Designing a nanobody against a bacterial plasmid stabilization protein

An aspartate on one helix of this bacterial plasmid stabilization protein holds a loop of the starting nanobody in a cluster of hydrogen bonds. The structures and binding outcomes here all come from computation and would need testing in the laboratory.

Target sequence: MSRVIFSPQTDEDLLEIAFYIAQDNPKAADSLLERMERICALNAASPEIGRRRRDLGPELCSFPVDRYGIFYFPTKRGIEVARVLHGARDIPSFF

Starting nanobody, numbered sequentially along the chain: QVQLVESGGGLVQPGRSLRLSCAASGYRGNPFYMAWYRQAPGKQRELVASIFLAGSTRYADSVKGRFTISRDNGKNTVYLQMNSLKPEDTAVYYCNVGLGTYWGQGTQVTVSS

This is the structural model for those sequences.
């Protein structure tokens, strides 16, 4: 049974992203979160479909959702999401 | 189909406590976001508390220090512990999953002498 686990930092990443968007467009924030849920579930079931990011760390993978990247580690039961970051951010500085 | 079932509302005296529960059935996996909102008569629905998958929380200023949100990811259930209840906490309390995607029918909380 595949599982999606968040780091505490991922909670904070999503809180910041979702509520920032919701100030102007609550429906867009809701839609983005729903798409991220679906993508995380897909990657938990098939961790190999994400992009390997050896440039950022061993075992790290990523998958794009909208203008964001979901950065995760495959686990025996699914994935552990380490960060969710906007593509315009200085991604290597977070790893 | 996703269904949200709230329980735990009621009539209580000021200063007492209630614990609300909301079970999300039919949801695939664990919801990233779960929240409690409330709506008093003649007022707009407002966020009371929210919680993300790893346990990070937010609270309305009016309930900080008195209310605690928690979740059980094994049961896809969110809880609201409401301590030191005041008459201004009187409202229908709604469970929310997915930033407004799914809503429960609401449970009445009435705080009066």

That aspartate, target D11, bonds to the backbone of binder residues 53 to 56 in CDR2. Beside it, a nonpolar surface spans a target strand (V4, F6) and helices (L14, L15, L33, M36), bordered by the acidic D30, E34 and E37. The starting design is the first running best.

Is the P31N candidate predicted to bind more strongly or more weakly than the running best? More weakly. In CDR1, proline and asparagine both only graze target E37, so contacts do not explain the drop. Proline's rigidity may help shape the loop.

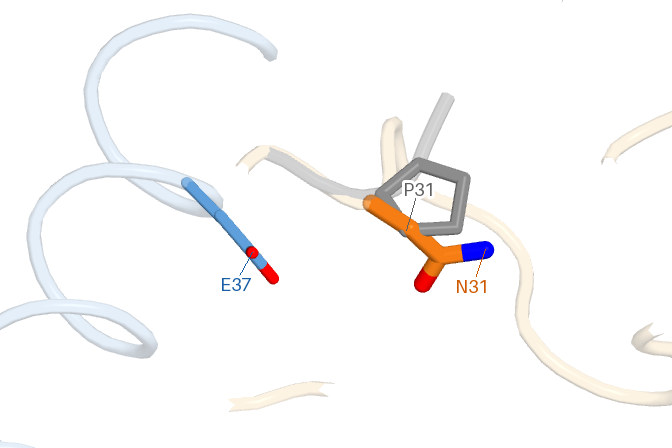
P31N near target E37, with the old side chain gray, the new one orange and target residues blue. In every panel, a dashed line is a polar contact in that particular model; the text counts only contacts that most of the models share.

Do N30G and G100T together help, hurt or leave predicted binding unchanged? They help, and this candidate becomes the running best. Binder position 30 in CDR1 has no lasting contact before or after. In CDR3, G100 only brushes target D30, whereas T100 hydrogen-bonds to it through both backbone and side chain. These bonds plausibly outweigh a lost one between binder Y27 and target E37, though neither edit is tested alone.

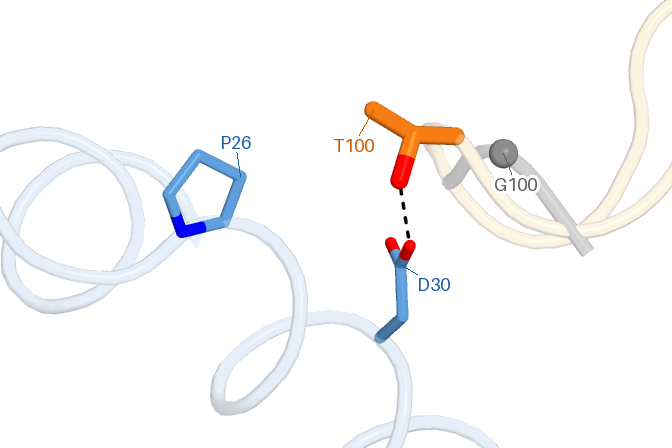
G100T with target P26 and D30.

What verdict would you give F52D with L99Q? Very unfavourable; predicted binding falls sharply. Binder F52 in CDR2 rests against target D11, L14 and L15, and binder L99 in CDR3 against target A18, A29, D30 and L33. The candidate has no reliable pose. Both edits put polar groups on largely greasy surfaces, and the new aspartate may also repel target D11.

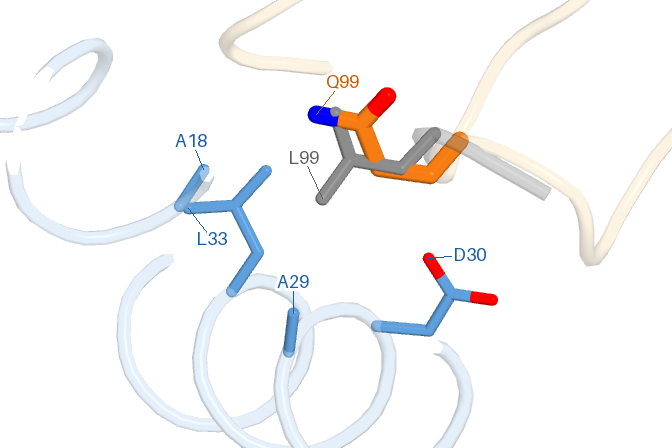
L99Q laid onto the earlier design's pose, with target A18, A29, D30 and L33.

Which is expected to bind more strongly, the running best or a candidate adding P31N to it? The running best. Either side chain again just skims target E37. Binder Y27 regains its hydrogen bond to that glutamate, but this is not enough, which fits a structural role for the proline.

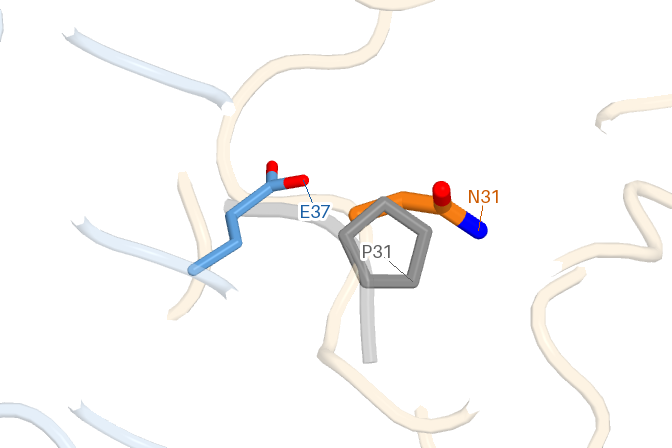
P31N beside target E37.

Is a candidate with P31V and F32W a stronger or weaker predicted binder? Weaker. Valine loses the proline's faint touch on target E37. Binder F32 in CDR1 nestles among target F6, L14, L33, M36, E37 and C40; tryptophan keeps most of these but loses L33 and the backbone hydrogen bond to E37. Binder L53 also leaves target V4, while binder Y27 regains its bond to E37. The larger ring may fit poorly, but losing the proline could explain the drop too.

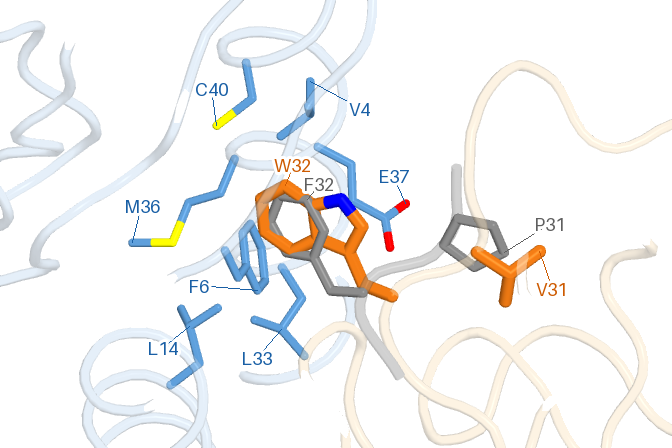
F32W and P31V with target V4, F6, L14, L33, M36, E37 and C40.

How would you rate T100D: helpful, harmful or neutral? Very harmful to predicted binding. The backbone hydrogen bond to target D30 survives, but the side-chain bond disappears. Aspartate also places a negative charge next to that acidic residue, so repulsion probably accounts for much of the loss.

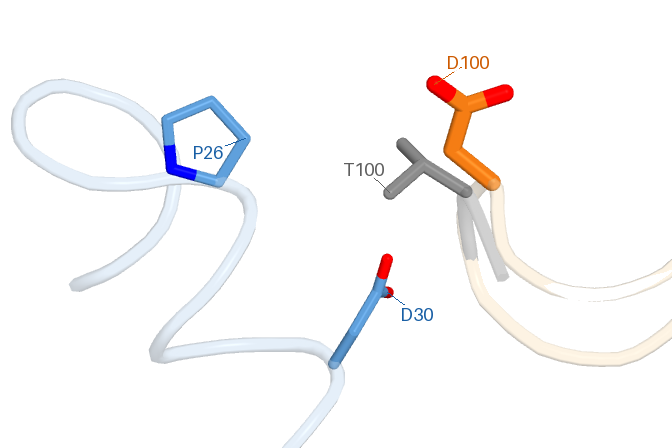
T100D with target P26 and D30.

What is your verdict on Y102N? Neutral; predicted binding is about flat, and the edit is not kept. Binder Y102 in CDR3 hydrogen-bonds to target E34, while asparagine makes no stable contact. Binder T100 now leans on target P26, which may compensate, or the bond to E34 may simply be worth little.

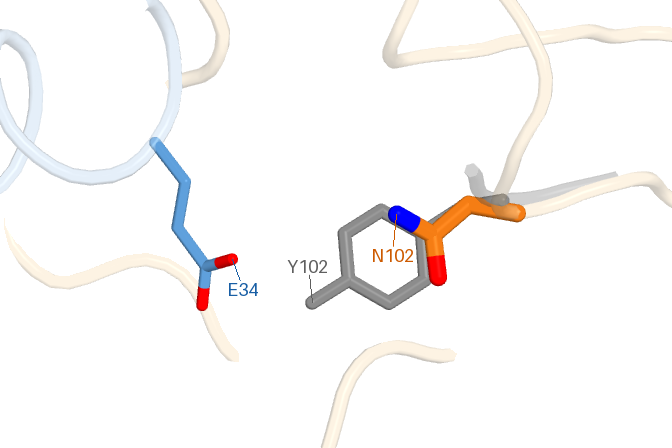
Y102N near target E34.

Rank F32V with G55K against the running best: which should bind more strongly? The running best, by a wide predicted margin. No dependable pose emerges for the candidate. Valine is probably too small to fill the space binder F32 occupies between target F6, L14 and M36. Binder G55 bonds to target D11 through its backbone, and lysine could distort that CDR2 turn despite its complementary charge. Either edit could be responsible.

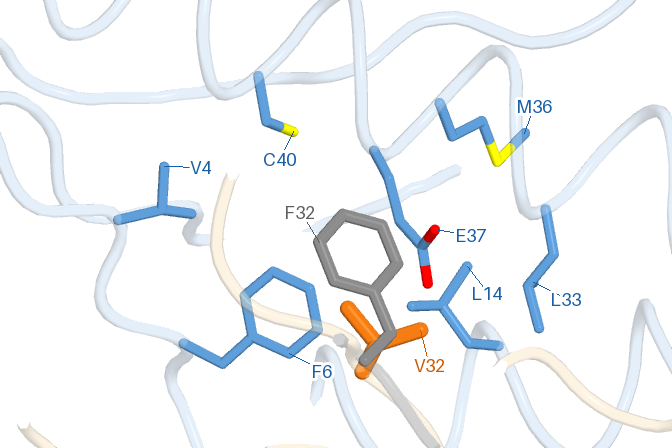
F32V laid onto the earlier design's pose, with target V4, F6, L14, L33, M36, E37 and C40.

Do F52Q and Y102M make a stronger or weaker predicted binder? A far weaker one, with no settled pose. Methionine cannot reproduce the tyrosine's hydrogen bond to target E34, but Y102N gives that up at little cost. Suspicion therefore falls on glutamine, which replaces a nonpolar ring against target L14 and L15 with a flexible, polar side chain.

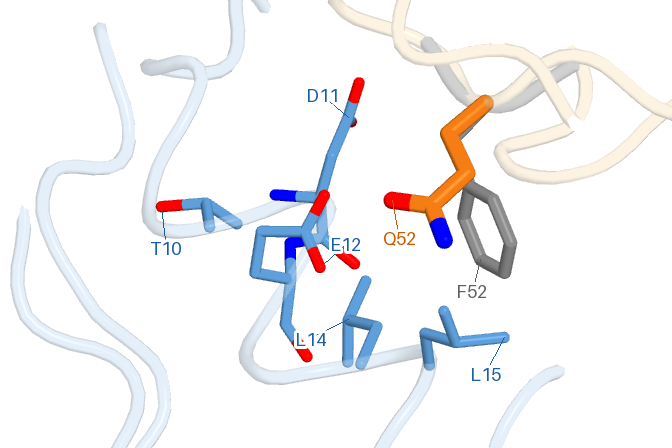
F52Q laid onto the earlier design's pose, with target T10, D11, E12, L14 and L15.

Does R28T help, hurt or make no difference? It is predicted to be roughly neutral, so the running best stands. Binder R28 in CDR1 hardly reaches target A41, and threonine makes no persistent contact. A position this peripheral seems to have little to lose.

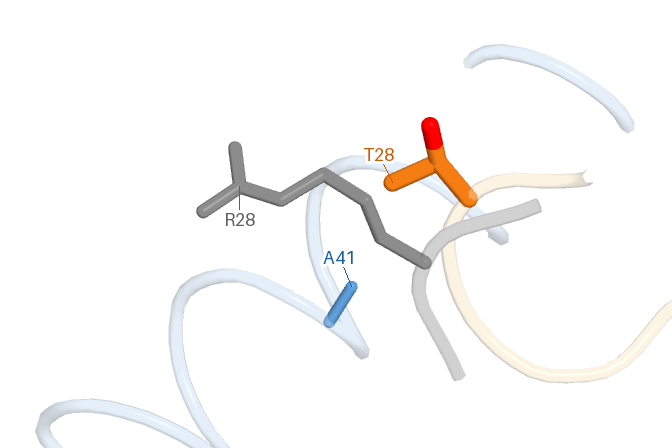
R28T near target A41.

How would you judge Y33F with L99Y? Strongly unfavourable; computed binding goes well down. Binder Y33 in CDR1 lightly touches target L33 and E37, and phenylalanine keeps only the latter. At binder position 99, tyrosine retains leucine's contacts with target A18, D30 and L33 but loses A29. These small shifts hardly explain so large a fall. A hydroxyl may be unwelcome on this nonpolar patch, or the one removed from binder Y33 may matter.

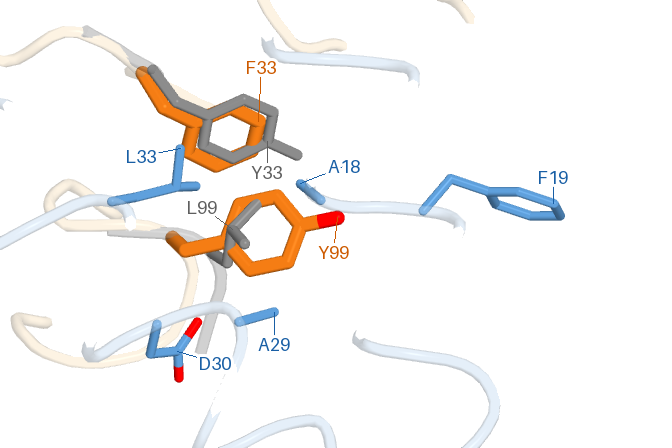
L99Y and Y33F with target A18, F19, A29, D30 and L33.

Which ranks higher for predicted binding, L53F or the running best? The L53F candidate, which becomes the running best. Both side chains lie against V4 and F6 on the target's strand, and the CDR2 backbone bond to target D11 remains. With the partners unchanged, the gain may come from a broader ring covering them more fully and meeting the aromatic F6.

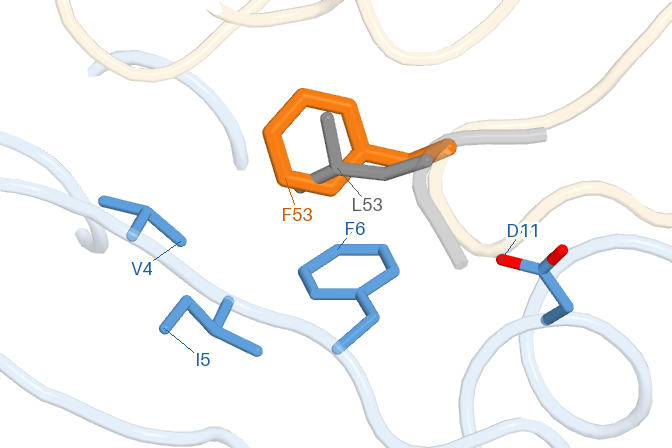
L53F with target V4, I5, F6 and D11.

Would F52P with Y102S be a stronger or weaker binder? Much weaker, by prediction, and its pose is uncertain. Binder F52 in the running best contacts target D11, L14, L15 and L33. Proline cannot span that surface and may bend the backbone leading into the D11-binding turn. Serine replaces the tyrosine bonded to target E34, probably the lesser change.

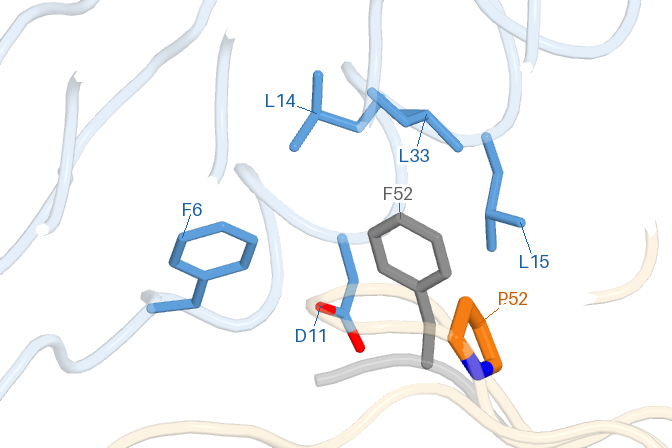
F52P laid onto the earlier design's pose, with target F6, D11, L14, L15 and L33.

Are R28Y and F52Y together helpful, harmful or neutral? They harm predicted binding. Binder R28 only skirts target S2, E37 and A41, while Y28 settles against target R38. Binder Y52 keeps target D11 and L15 but loses L14 and L33. Binder F32 shifts from target M36 and C40 toward D11, L15 and L33, and binder S56 no longer rests on D11. The added hydroxyl at position 52 may unsettle the nonpolar core, although the edits cannot be separated.

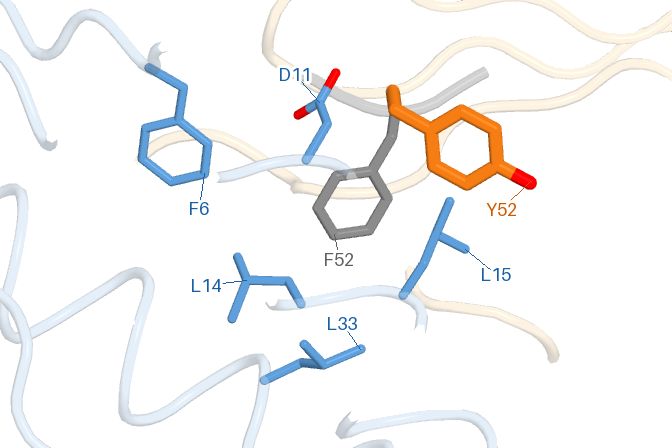
F52Y with target F6, D11, L14, L15 and L33.

What verdict does Y27W with L99F earn? Favourable; predicted binding rises, and this candidate becomes the running best. In CDR1, W27 has less contact with target E37 than Y27 does. Binder L99 here touches target A29, D30 and L33, whereas F99 spreads over A18, F19, A22, P26, A29 and L33 and bonds to D30 through its backbone. Binder Y33 gains target F19, and binder T100 trades its side-chain bond to D30 for contact with target P26 and K27. Wider nonpolar coverage by a ring lacking tyrosine's hydroxyl is a likely explanation, but the gain belongs to the pair.

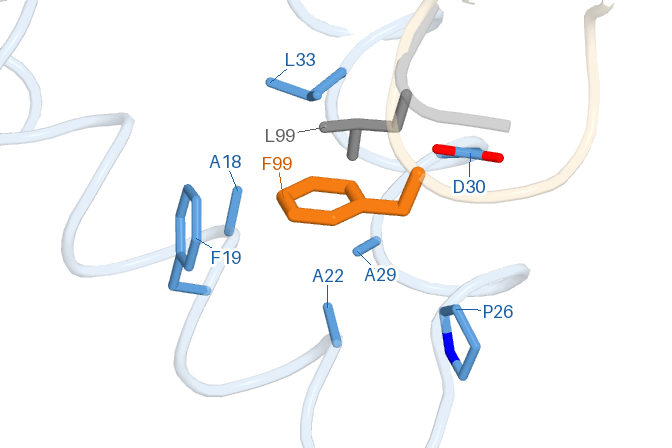
L99F with target A18, F19, A22, P26, A29, D30 and L33.

Between F52S and the running best, which is expected to bind more strongly? The running best, by far. Binder F52 lies against target F6, D11, L14 and L15, and with serine there no convincing pose is found. This edit stands alone, so it gives the clearest evidence that the modelled interface depends on that ring.

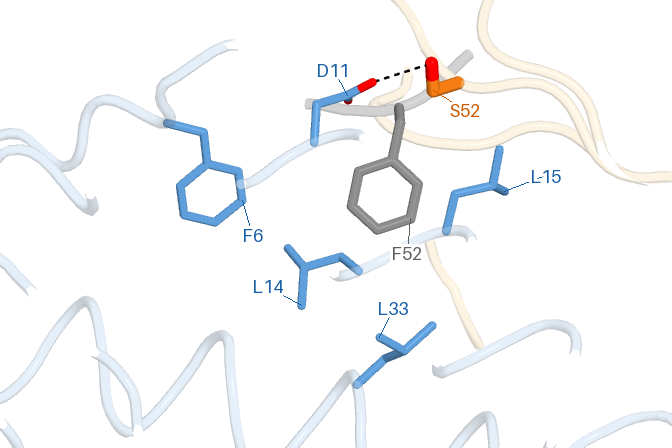
F52S laid onto the earlier design's pose, with target F6, D11, L14, L15 and L33.

The best design overall carries Y27W, N30G, L53F, L99F and G100T. It is predicted to bind far better than the start, with a confidently modelled interface.

Final sequence: QVQLVESGGGLVQPGRSLRLSCAASGWRGGPFYMAWYRQAPGKQRELVASIFFAGSTRYADSVKGRFTISRDNGKNTVYLQMNSLKPEDTAVYYCNVGFTTYWGQGTQVTVSS

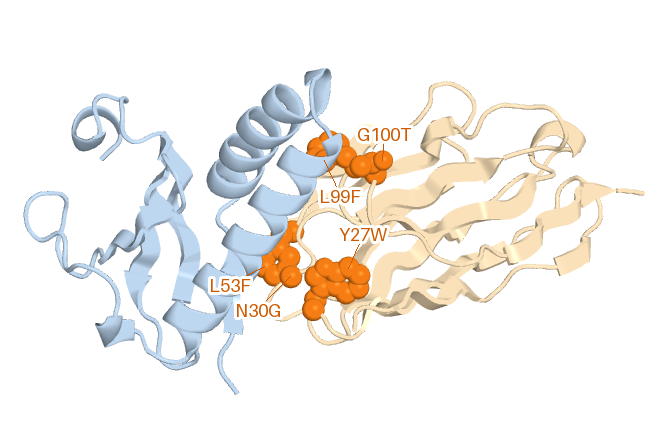
The final complex, with the target pale blue, the binder pale orange and side chains that differ from the start as orange spheres.

For this target, the predictions favour phenylalanines across the nonpolar surface: binder F52 on target L14 and L15, binder F32 among target F6, L14, M36 and C40, and binder F53 on the strand. Binder F99 covers the patch from target A18 to L33. The evidence for positions 32 and 99 comes only from paired edits.

Around these rings, the favoured design keeps the CDR2 backbone and binder S56 bonded to target D11, uncharged threonines at binder positions 100 and 101 bonded to target D30, and proline at binder position 31. Positions 28 and 102 each tolerate a smaller polar residue. The predictions argue against an acidic side chain beside target D30, against small or polar replacements for binder F52 and, less certainly, against resizing binder F32 or adding a hydroxyl to the rings at positions 52 and 99.